# What a Site-Specific Integrase Asks of a Small Binder

Our target is a site-specific integrase from *Acetobacter*, possibly one domain of it. Enzymes of this family cut and rejoin DNA at particular sequences. The binder is a 66-residue miniprotein.

Target sequence: MGIAAAALNWSWKNGEIDKQMPITLPPEGEGRQRIMTIQEIAQLWDADMPPHMRVFVALLIGTVSRPEALLQLTREQCDLTHGIIDLNPPGRERTKKRRPRVPMAHFLRPIIEAAGPGSLITYHGKPIAKINKTWRAVRRNAGLPEEIVPYTIRHTMATELITRGVPDIEVATFMGHAMPNLRTTGRYVHVRPDYLSNARKVIDEIASAIDRAATQSMVNLNMRAIRVLDDHAEGKEPTADAPENLGFLPL

Starting binder sequence: MTPLEKVLRDIREEYPELVGLLSVKQASDDVIVAKLKNQHMRLWVYMILFKYVRKEFGRDLRIRFR

Predicted starting complex, target first:
């Protein structure tokens, strides 16, 4: 029964009460704590969905961020040279809902390399403000239960990271939780040169697992890193009088 | 028809609004290069291309924009 576990969790938050007796935590719906399996995420990915929703789902998995942050995310916030995605757009003030700088999951690199200027998630070249109606359609196409919302993917990723041994502090940082100043030791990951590297590695492992579970020939999450450094340009683009369309087939 | 020509056929059928905005070539066995007139559509078009390239080639190719 979920009530007993919720009561213990609430008691721990209140400290001294933990020592005396458990107290009842607020009721929670099973959907709020719903965790997806790898197979369910693959089922979602295999579903028919608009191309911008594929970008949205890939970014949800790879950044573990809140949906609204992804709808605002621009190519300019992504640093391919250093492999960093800064989820906080220029000029946004910090709030309790922090938008961290996270390492770019390797499976996202081909997507970010392909992106044009401005918002990553666009429909006919224009950013979109909401995805709720489209999400419900995609969820239905995937045959997934109604309680599965975009936040379910974020919750699933956080749980998978912890289960696979990523330190809690890395997961909290990736989630954009306020940096704890409650710890005074230098043991935590943010004092190390490779902070968040465990989370990034495990995110890519999870993406690979999803890719292997997906059964449709649509778009897979594991867009395999392509040897970008070995892929030299075909040379400089021709000048104005050169045959710009040489070898190109028009749509 | 070549696989690339089939990709273009598929896209033309589902996304007629891209006619005149997109052209592609196969630069190598593993690389497709695309030209797109509206750069804000890049990632949207990337996902469309990825879908139909996988369908018609039976494997993933690298897609780059010029």
């Amino acid at each position: 029964m979920g009530i007993a576990a919720a009561a213990l969790n609430w008691s721990w938050k209140n400290g001294e009460i933990d020592k005396q007796m458990p107290i009842t935590l607020p009721p929670e719906g099973e959907g709020r704590q719903r965790i997806m399996t790898i197979q369910e995420i693959a089922q979602l990915w295999d579903a028919d969905m608009p191309p911008h929703m594929r970008v949205f789902v890939a970014l949800l998995i790879g950044t573990v961020s809140r949906p609204e942050a992804l709808l605002q995310l621009t190519r300019e916030q992504c640093d391919l040279t250093h492999g960093i995605i800064d989820l906080n757009p220029p000029g946004r003030e910090r709030t309790k809902k922090r938008r961290p700088r996270v390492p770019m999951a390797h499976f996202l690199r081909p997507i970010i390399e392909a992106a044009g200027p401005g918002s990553l998630i666009t429909y006919h070249g224009k950013p979109i403000a909401k995805i709720n109606k489209t999400w419900r359609a995609v969820r239905r196409n995937a045959g997934l239960p109604e309680e599965i919302v975009p936040y379910t993917i974020r919750h699933t990723m956080a749980t998978e990271l912890i289960t696979r041994g990523v330190p809690d502090i890395e997961v909290a940082t990736f989630m954009g939780h306020a940096m704890p100043n409650l710890r005074t030791t230098g043991r935590y990951v943010h004092v190390r040169p490779d902070y968040l590297s465990n989370a990034r590695k495990v995110i890519d492992e999870i993406a690979s697992a999803i890719d292997r579970a997906a059964t449709q020939s649509m778009v897979n999450l594991n867009m395999r890193a392509i040897r970008v450094l070995d892929d030299h340009a075909e040379g400089k683009e021709p000048t104005a009088d050169a045959p710009e369309n040489l070898g190109f087939l028009p749509l | 028809m070549t696989p690339l020509e089939k990709v273009l056929r598929d896209i033309r059928e589902e996304y007629p609004e891209l006619v005149g905005l997109l052209s592609v070539k196969q630069a190598s066995d593993d690389v497709i290069v695309a030209k797109l007139k509206n750069q804000h559509m890049r990632l949207w078009v990337y996902m469309i291309l990825f879908k139909y390239v996988r369908k018609e080639f039976g494997r993933d190719l690298r897609i780059r924009f010029r």

The target site has three parts. One is a helical surface that includes P51, V55, I111 and A114. Beside it runs a loop from A115 to G125. The third is the chain's tail, E244 to L251, where F248, L249 and L251 offer greasy side chains.

The binder lays its first strand along that tail, with backbone hydrogen bonds from L22 to target L251 and from V24 to target L249. Its second helix covers the helical surface, with L43 and M47 facing target V55 and I111.

Nobody has measured binding here: every structure and every effect I describe is a structure model's prediction, and whether any design really binds is unknown. Each variant is compared with the reference, the best design so far, which at first is the starting binder.

## 1. V33I

V33 sits on the binder's second strand, against target F248. The substitution adds a little hydrophobic bulk.

Following V33I, predicted binding to the target is essentially unaltered. I33 still rests on F248, probably because one greasy side chain replaces another. The reference stays as it was.

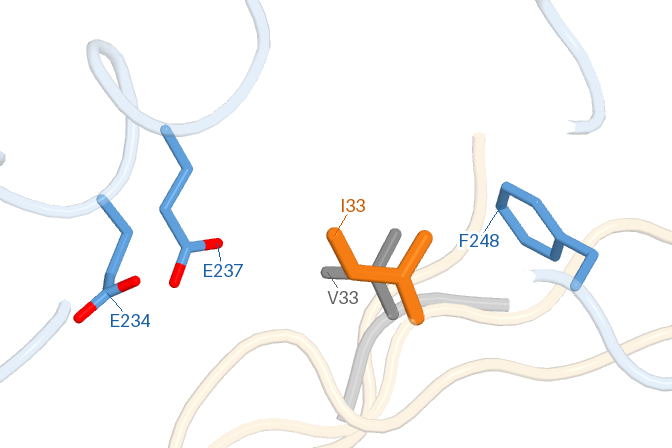
V33I beside target residues E234, E237 and F248, with the old side chain gray, the new one orange and the target blue. These views use one predicted model apiece and draw its polar contacts as dashes; the text counts only contacts that most of the models share.

## 2. K25Q + L43F

K25, on the first strand, lies along target G247 and F248. L43, on the second helix, nestles among target V55, I111, A115 and L120.

Judged against the reference, this variant's predicted hold on the target is far looser. The model finds no pose it trusts, so there are no new contacts to read. Phenylalanine may be too large for L43's place, but the pair doesn't separate the two effects. The reference is unchanged.

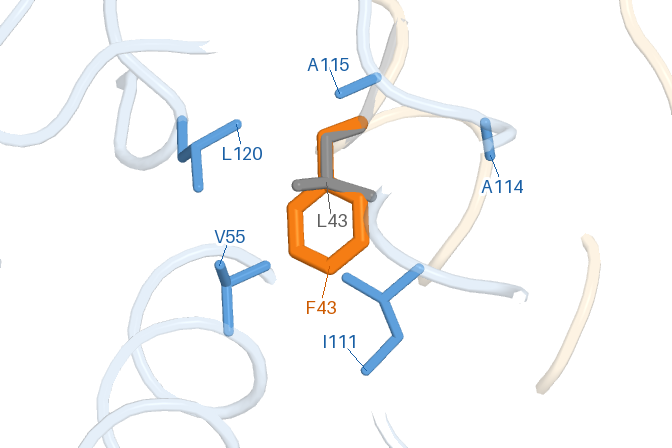
L43F, laid onto the earlier design's pose, with target V55, I111, A114, A115 and L120.

## 3. I11T + L18Y

I11, on the first helix, leans on target L251. L18, in the loop that follows, only grazes the same residue.

Put simply, I11T + L18Y is predicted to make this binder stick to the target much less tightly. Again the placement is too uncertain to interpret. Threonine is more polar than isoleucine and likely a poorer partner for L251, though L18Y may share the blame. Neither substitution is kept.

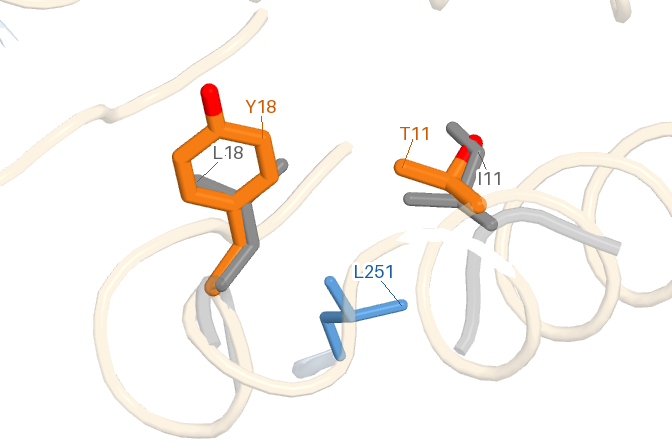
I11T and L18Y, laid onto the earlier design's pose, with target L251.

## 4. H40K + F50M

H40 sits in the loop before the second helix. Its side chain hydrogen-bonds to the backbone of target P117 and touches P117 and G125, while its own backbone bonds to T122. F50, further along the helix, rests on target V219.

If H40K + F50M were made, binding to the target would probably be improved. K40 keeps the backbone bond to T122 and the G125 contact but loses P117; M50 only skims S217. Elsewhere, binder Y15 meets P51, L43 reaches A114 and Y46 reaches I111, while E17 leaves H124. Those gains may help, but the edited residues' own contacts don't explain the result. Both substitutions enter the reference.

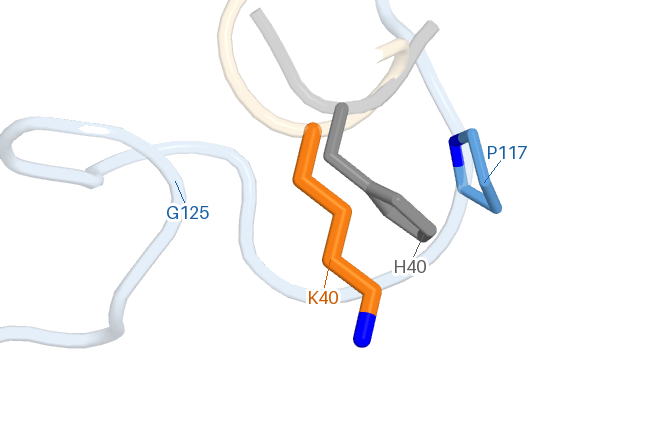
H40K with target P117 and G125.

## 5. L22V + L43I

L22 pairs with target L251 through its backbone and touches it with its side chain. L43 now sits among V55, I111, A114, A115 and L120.

Following L22V + L43I, predicted binding is greatly reduced, with no dependable pose. Isoleucine matches leucine in size, so bulk alone would not explain a problem at 43; its different branching might. Valine's smaller side chain at 22 is an equally open suspect. The reference stands.

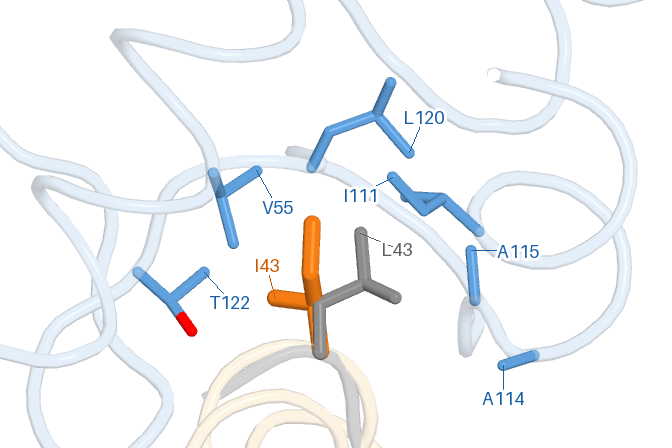
L43I, laid onto the earlier design's pose, with target V55, I111, A114, A115, L120 and T122.

## 6. W44L + R62W

W44, on the second helix, covers target P51, H52 and H124. R62, on the third strand, forms a salt bridge with target E113 and touches L229.

Judged against the reference, the variant's predicted hold is far looser. The model cannot settle the binder on the site. One substitution removes an aromatic ring and the other a positive charge, but nothing here shows which matters, if either does. Both are dropped.

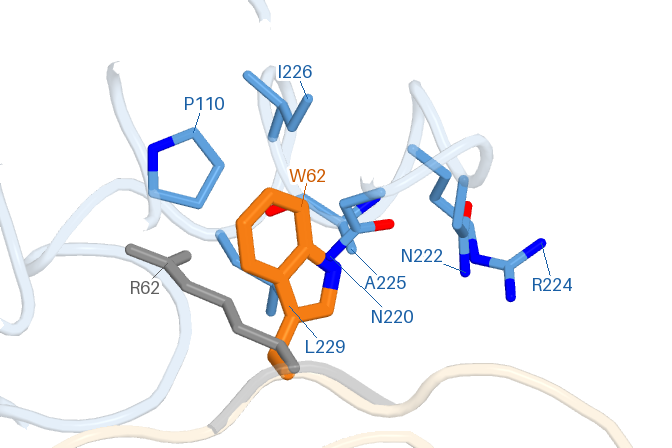
R62W, laid onto the earlier design's pose, with target P110, N220, A225, I226 and L229 among the residues drawn.

## 7. L8V

L8, on the first helix, touches target L249 and L251.

Put simply, L8V is predicted to leave this binder sticking to the target about as before. V8 keeps both contacts, plausibly because it is smaller but still hydrophobic. Nearby, binder R12 gains a hydrogen bond to the backbone of P250 and E17 meets H124, while Y46 loses I111. The reference keeps L8.

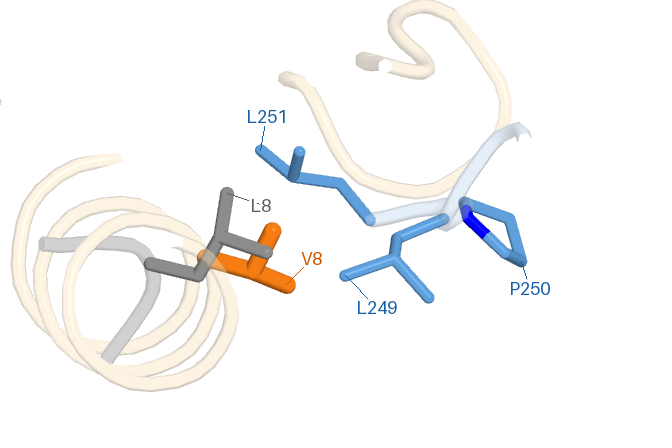
L8V with target L249, P250 and L251.

## 8. K35R

K35, on the second strand, lies against target F248.

If K35R were made, binding to the target would probably be much the same. R35 stays on F248 and adds hydrogen bonds to N245 and to the backbone of E244; E17 also touches H124. Arginine keeps the positive charge, which may be why little changes, although the extra bonds bring no predicted gain. K35 remains in the reference.

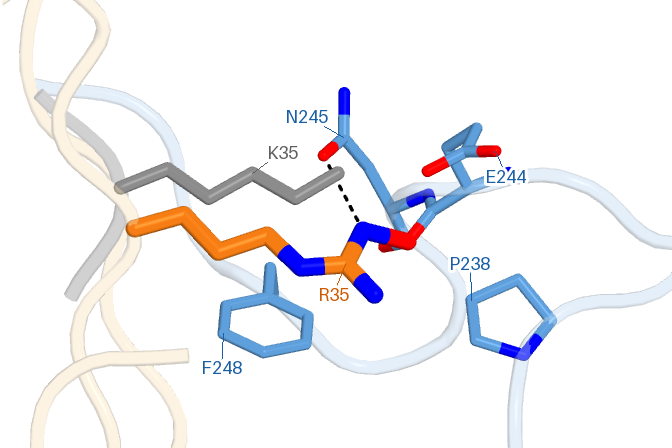
K35R with target P238, E244, N245 and F248.

## 9. L8I + R42Q

L8 touches target L249 and L251, as before. R42, at the start of the second helix, lies along A115 and G116.

Following L8I + R42Q, predicted binding is greatly reduced. I8 keeps both contacts, but Q42 holds nothing steadily and the whole pose shifts. Binder Y46 loses I111, and R54 loses S217. Glutamine is shorter than arginine and uncharged, so R42Q is the likelier culprit, though the pair cannot prove it. The reference is unchanged.

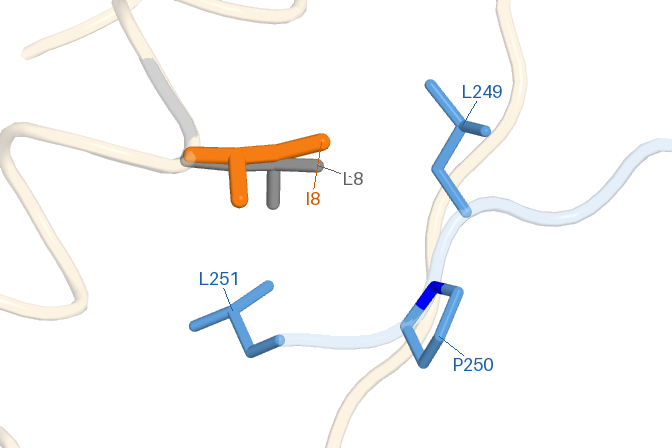
L8I, with the old binder laid onto the new pose, and target L249, P250 and L251.

## 10. K40L

K40, brought in earlier, bonds through its backbone to target T122 and touches G125. This substitution comes alone.

Judged against the reference, the K40L variant's predicted hold is far looser, and no reliable placement emerges. Histidine and lysine are both polar and leucine is not, so this loop probably favors a polar side chain. K40 stays.

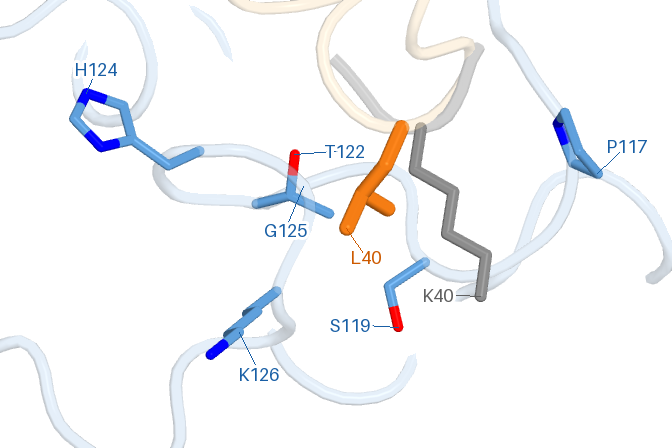
K40L, laid onto the earlier design's pose, with target P117, T122, H124 and G125 among the residues drawn.

## 11. R54K

R54, near the end of the second helix, hydrogen-bonds to target S217 and rests against it.

Put simply, R54K is predicted to make this binder stick to the target more tightly. K54 keeps the hydrogen bond but not the broader contact, and binder E17 touches H124. The retained charge fits the retained bond, but these contacts don't explain the improvement. K54 joins the reference.

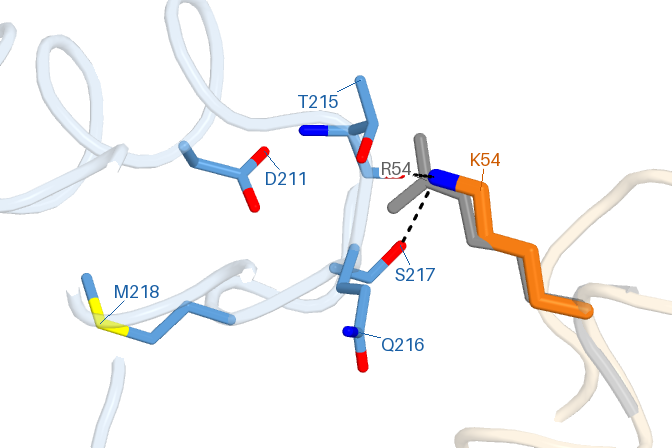
R54K with target D211, T215, Q216, S217 and M218.

## 12. S23A + R62Y

S23, on the first strand, sits on target F248. R62 forms its salt bridge with target E113.

If S23A + R62Y were made, binding would probably be about as it was. A23 stays on F248. Y62 swaps the salt bridge for a hydrogen bond to E113 and touches P110 and A225. The backbones of binder G20 and L61 also gain bonds, to L251 and N220. Tyrosine's polar group plausibly stands in for the lost charge. Neither substitution is carried forward.

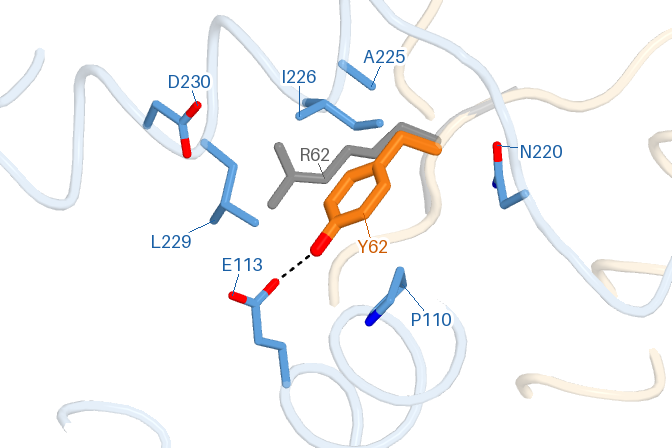
R62Y, from the paired variant, with target P110, E113, A225 and I226 among the residues drawn.

## 13. R62Y

Here is the same change at 62 alone, again replacing the salt bridge to target E113.

Following R62Y, predicted binding is about unaltered. Y62 hydrogen-bonds to E113 and now rests on I226 and L229, while binder K35 gains a salt bridge with E244. Once more, a hydrogen bond seems an adequate substitute for the charge pair. The reference keeps R62.

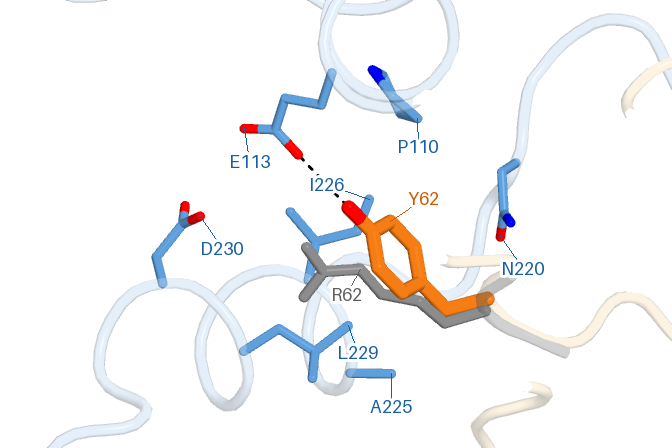
R62Y, made alone, with target P110, E113, I226 and L229 among the residues drawn.

## 14. V19E + K51Y

V19, in the loop before the first strand, touches target L251. K51, on the second helix, just brushes Q216.

Judged against the reference, this variant's predicted hold is looser. E19 scarcely reaches L251, while Y51 settles on Q216. G20 gains a backbone bond to L251, and R42 loses A114. A charged glutamate likely suits greasy L251 poorly, though K51Y cannot be cleared. The reference stays.

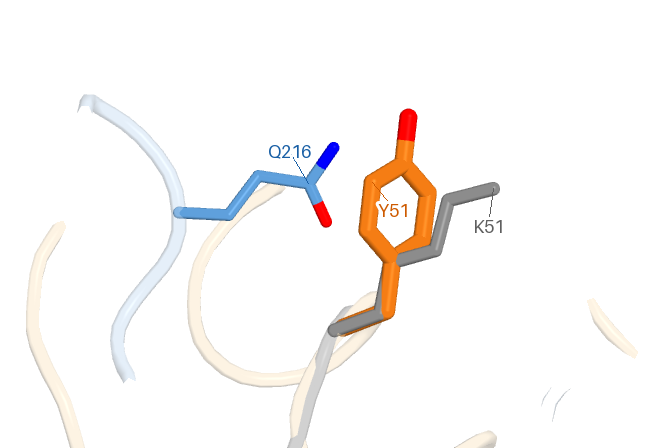
K51Y with target Q216.

## 15. K35R + W44E

K35 now hydrogen-bonds to target N245 and the backbone of E244, and lies on F248. W44 covers P51, H52 and H124.

Put simply, K35R + W44E is predicted to make this binder stick to the target more tightly. R35 forms a salt bridge with E244 and keeps N245 and F248. E44 hydrogen-bonds to T122 and to the backbone of H124 and G125, and touches Y123. Binder R62 moves close to R227, an unfavorable pairing of like charges. Glutamate's polar group probably suits this loop, but the two substitutions share the credit. Both enter the reference.

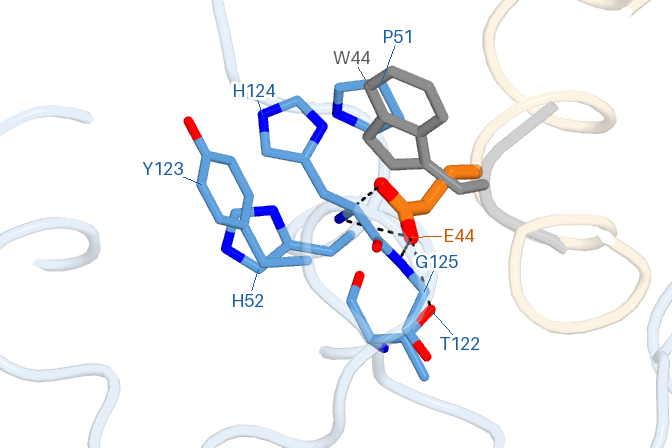
W44E with target P51, H52, T122, Y123, H124 and G125.

## 16. L22F + E44M

L22 pairs with target L251 by backbone and side chain. E44 holds the T122 to G125 loop.

If L22F + E44M were made, binding would probably be badly compromised. F22 keeps both links to L251, but M44 touches only P51, and the pose shifts. Binder R66 loses F248, and R62 trades R227 for V228. Methionine cannot replace glutamate's hydrogen bonds, a likely cause, though L22F is not ruled out. The reference holds.

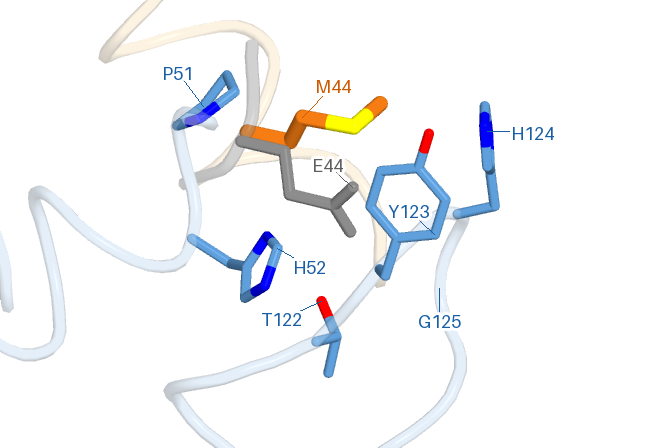
E44M with target P51, H52, T122, Y123, H124 and G125.

## 17. L43F + R62I

L43 sits among target V55, I111, A114, A115 and L120. R62 bridges to E113, close to R227.

Following L43F + R62I, predicted binding is greatly reduced, and the model offers no trustworthy pose. Isoleucine can neither pair with E113's charge nor hydrogen-bond to it, and phenylalanine may again be too bulky. The pair leaves both explanations open. Both substitutions are dropped.

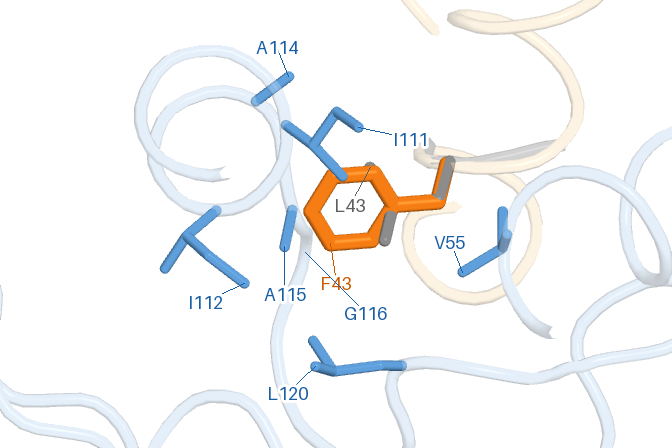
L43F, laid onto the earlier design's pose, with target V55, I111, A114, A115 and L120 among the residues drawn.

## 18. M50R

M50, on the second helix, makes only light contact with target S217 and M223.

Judged against the reference, the M50R variant's predicted hold is far looser, without a clear pose. Phenylalanine and methionine are both hydrophobic, so arginine's charge is probably what this spot tolerates badly. M50 stays.

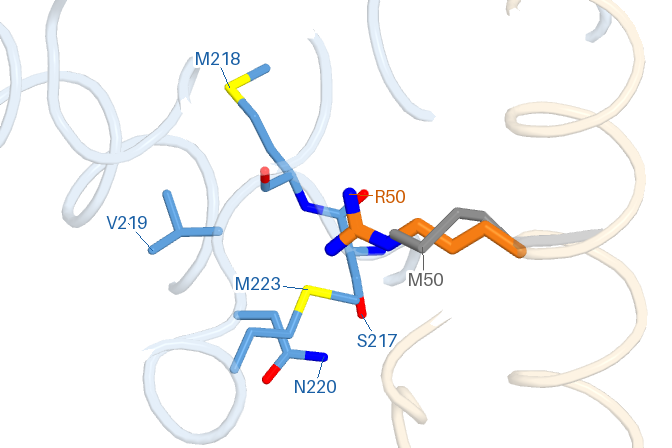
M50R, laid onto the earlier design's pose, with target S217, M218, V219, N220 and M223.

## The final design

The best design overall is therefore the reference from variant 15. It carries K35R, H40K, W44E, F50M and R54K, and its predicted binding is far better than the starting binder's.

Final binder sequence: MTPLEKVLRDIREEYPELVGLLSVKQASDDVIVARLKNQKMRLEVYMILMKYVKKEFGRDLRIRFR

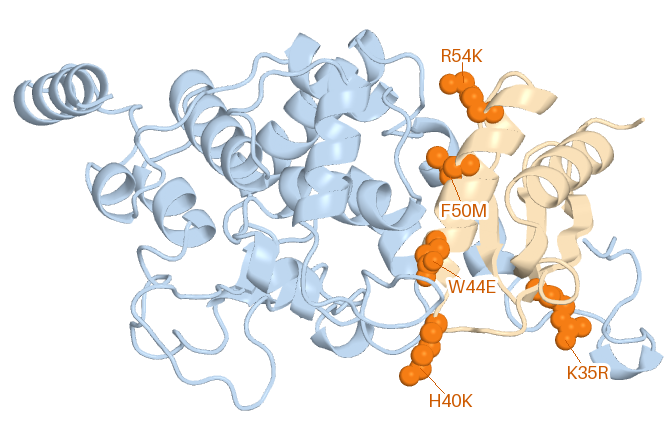
The whole final complex, target pale blue and binder pale orange, with side chains that differ from the start as orange spheres.

## What this target wants from a binder

Along the target's tail, the predictions favor a strand that pairs with L249 and L251, backed by hydrophobic side chains. Position 8 accepts leucine or valine, and 33 accepts valine or isoleucine. Polar or charged replacements at 11 and 19 appear only in losing pairs, so caution there is reasonable but unproven. At 35, a positive charge suits the E244 and N245 region; arginine alone changes little.

On the second helix, leucine at 43 fills the hydrophobic patch around V55, I111 and L120. Every replacement tried there fails, though always with a partner. Position 50 favors an uncharged, hydrophobic side chain, and 54 a positive one near S217, with lysine ahead of arginine.

Around the T122 to G125 loop, the predictions favor polar chemistry: lysine rather than leucine at 40, and probably glutamate at 44. Keeping arginine at 42 looks prudent. At 62, arginine and tyrosine serve about equally, both bonding to E113.

The things to avoid, then, are a greasy side chain at 40, a charge at 50 and, more tentatively, any reshaping of 43.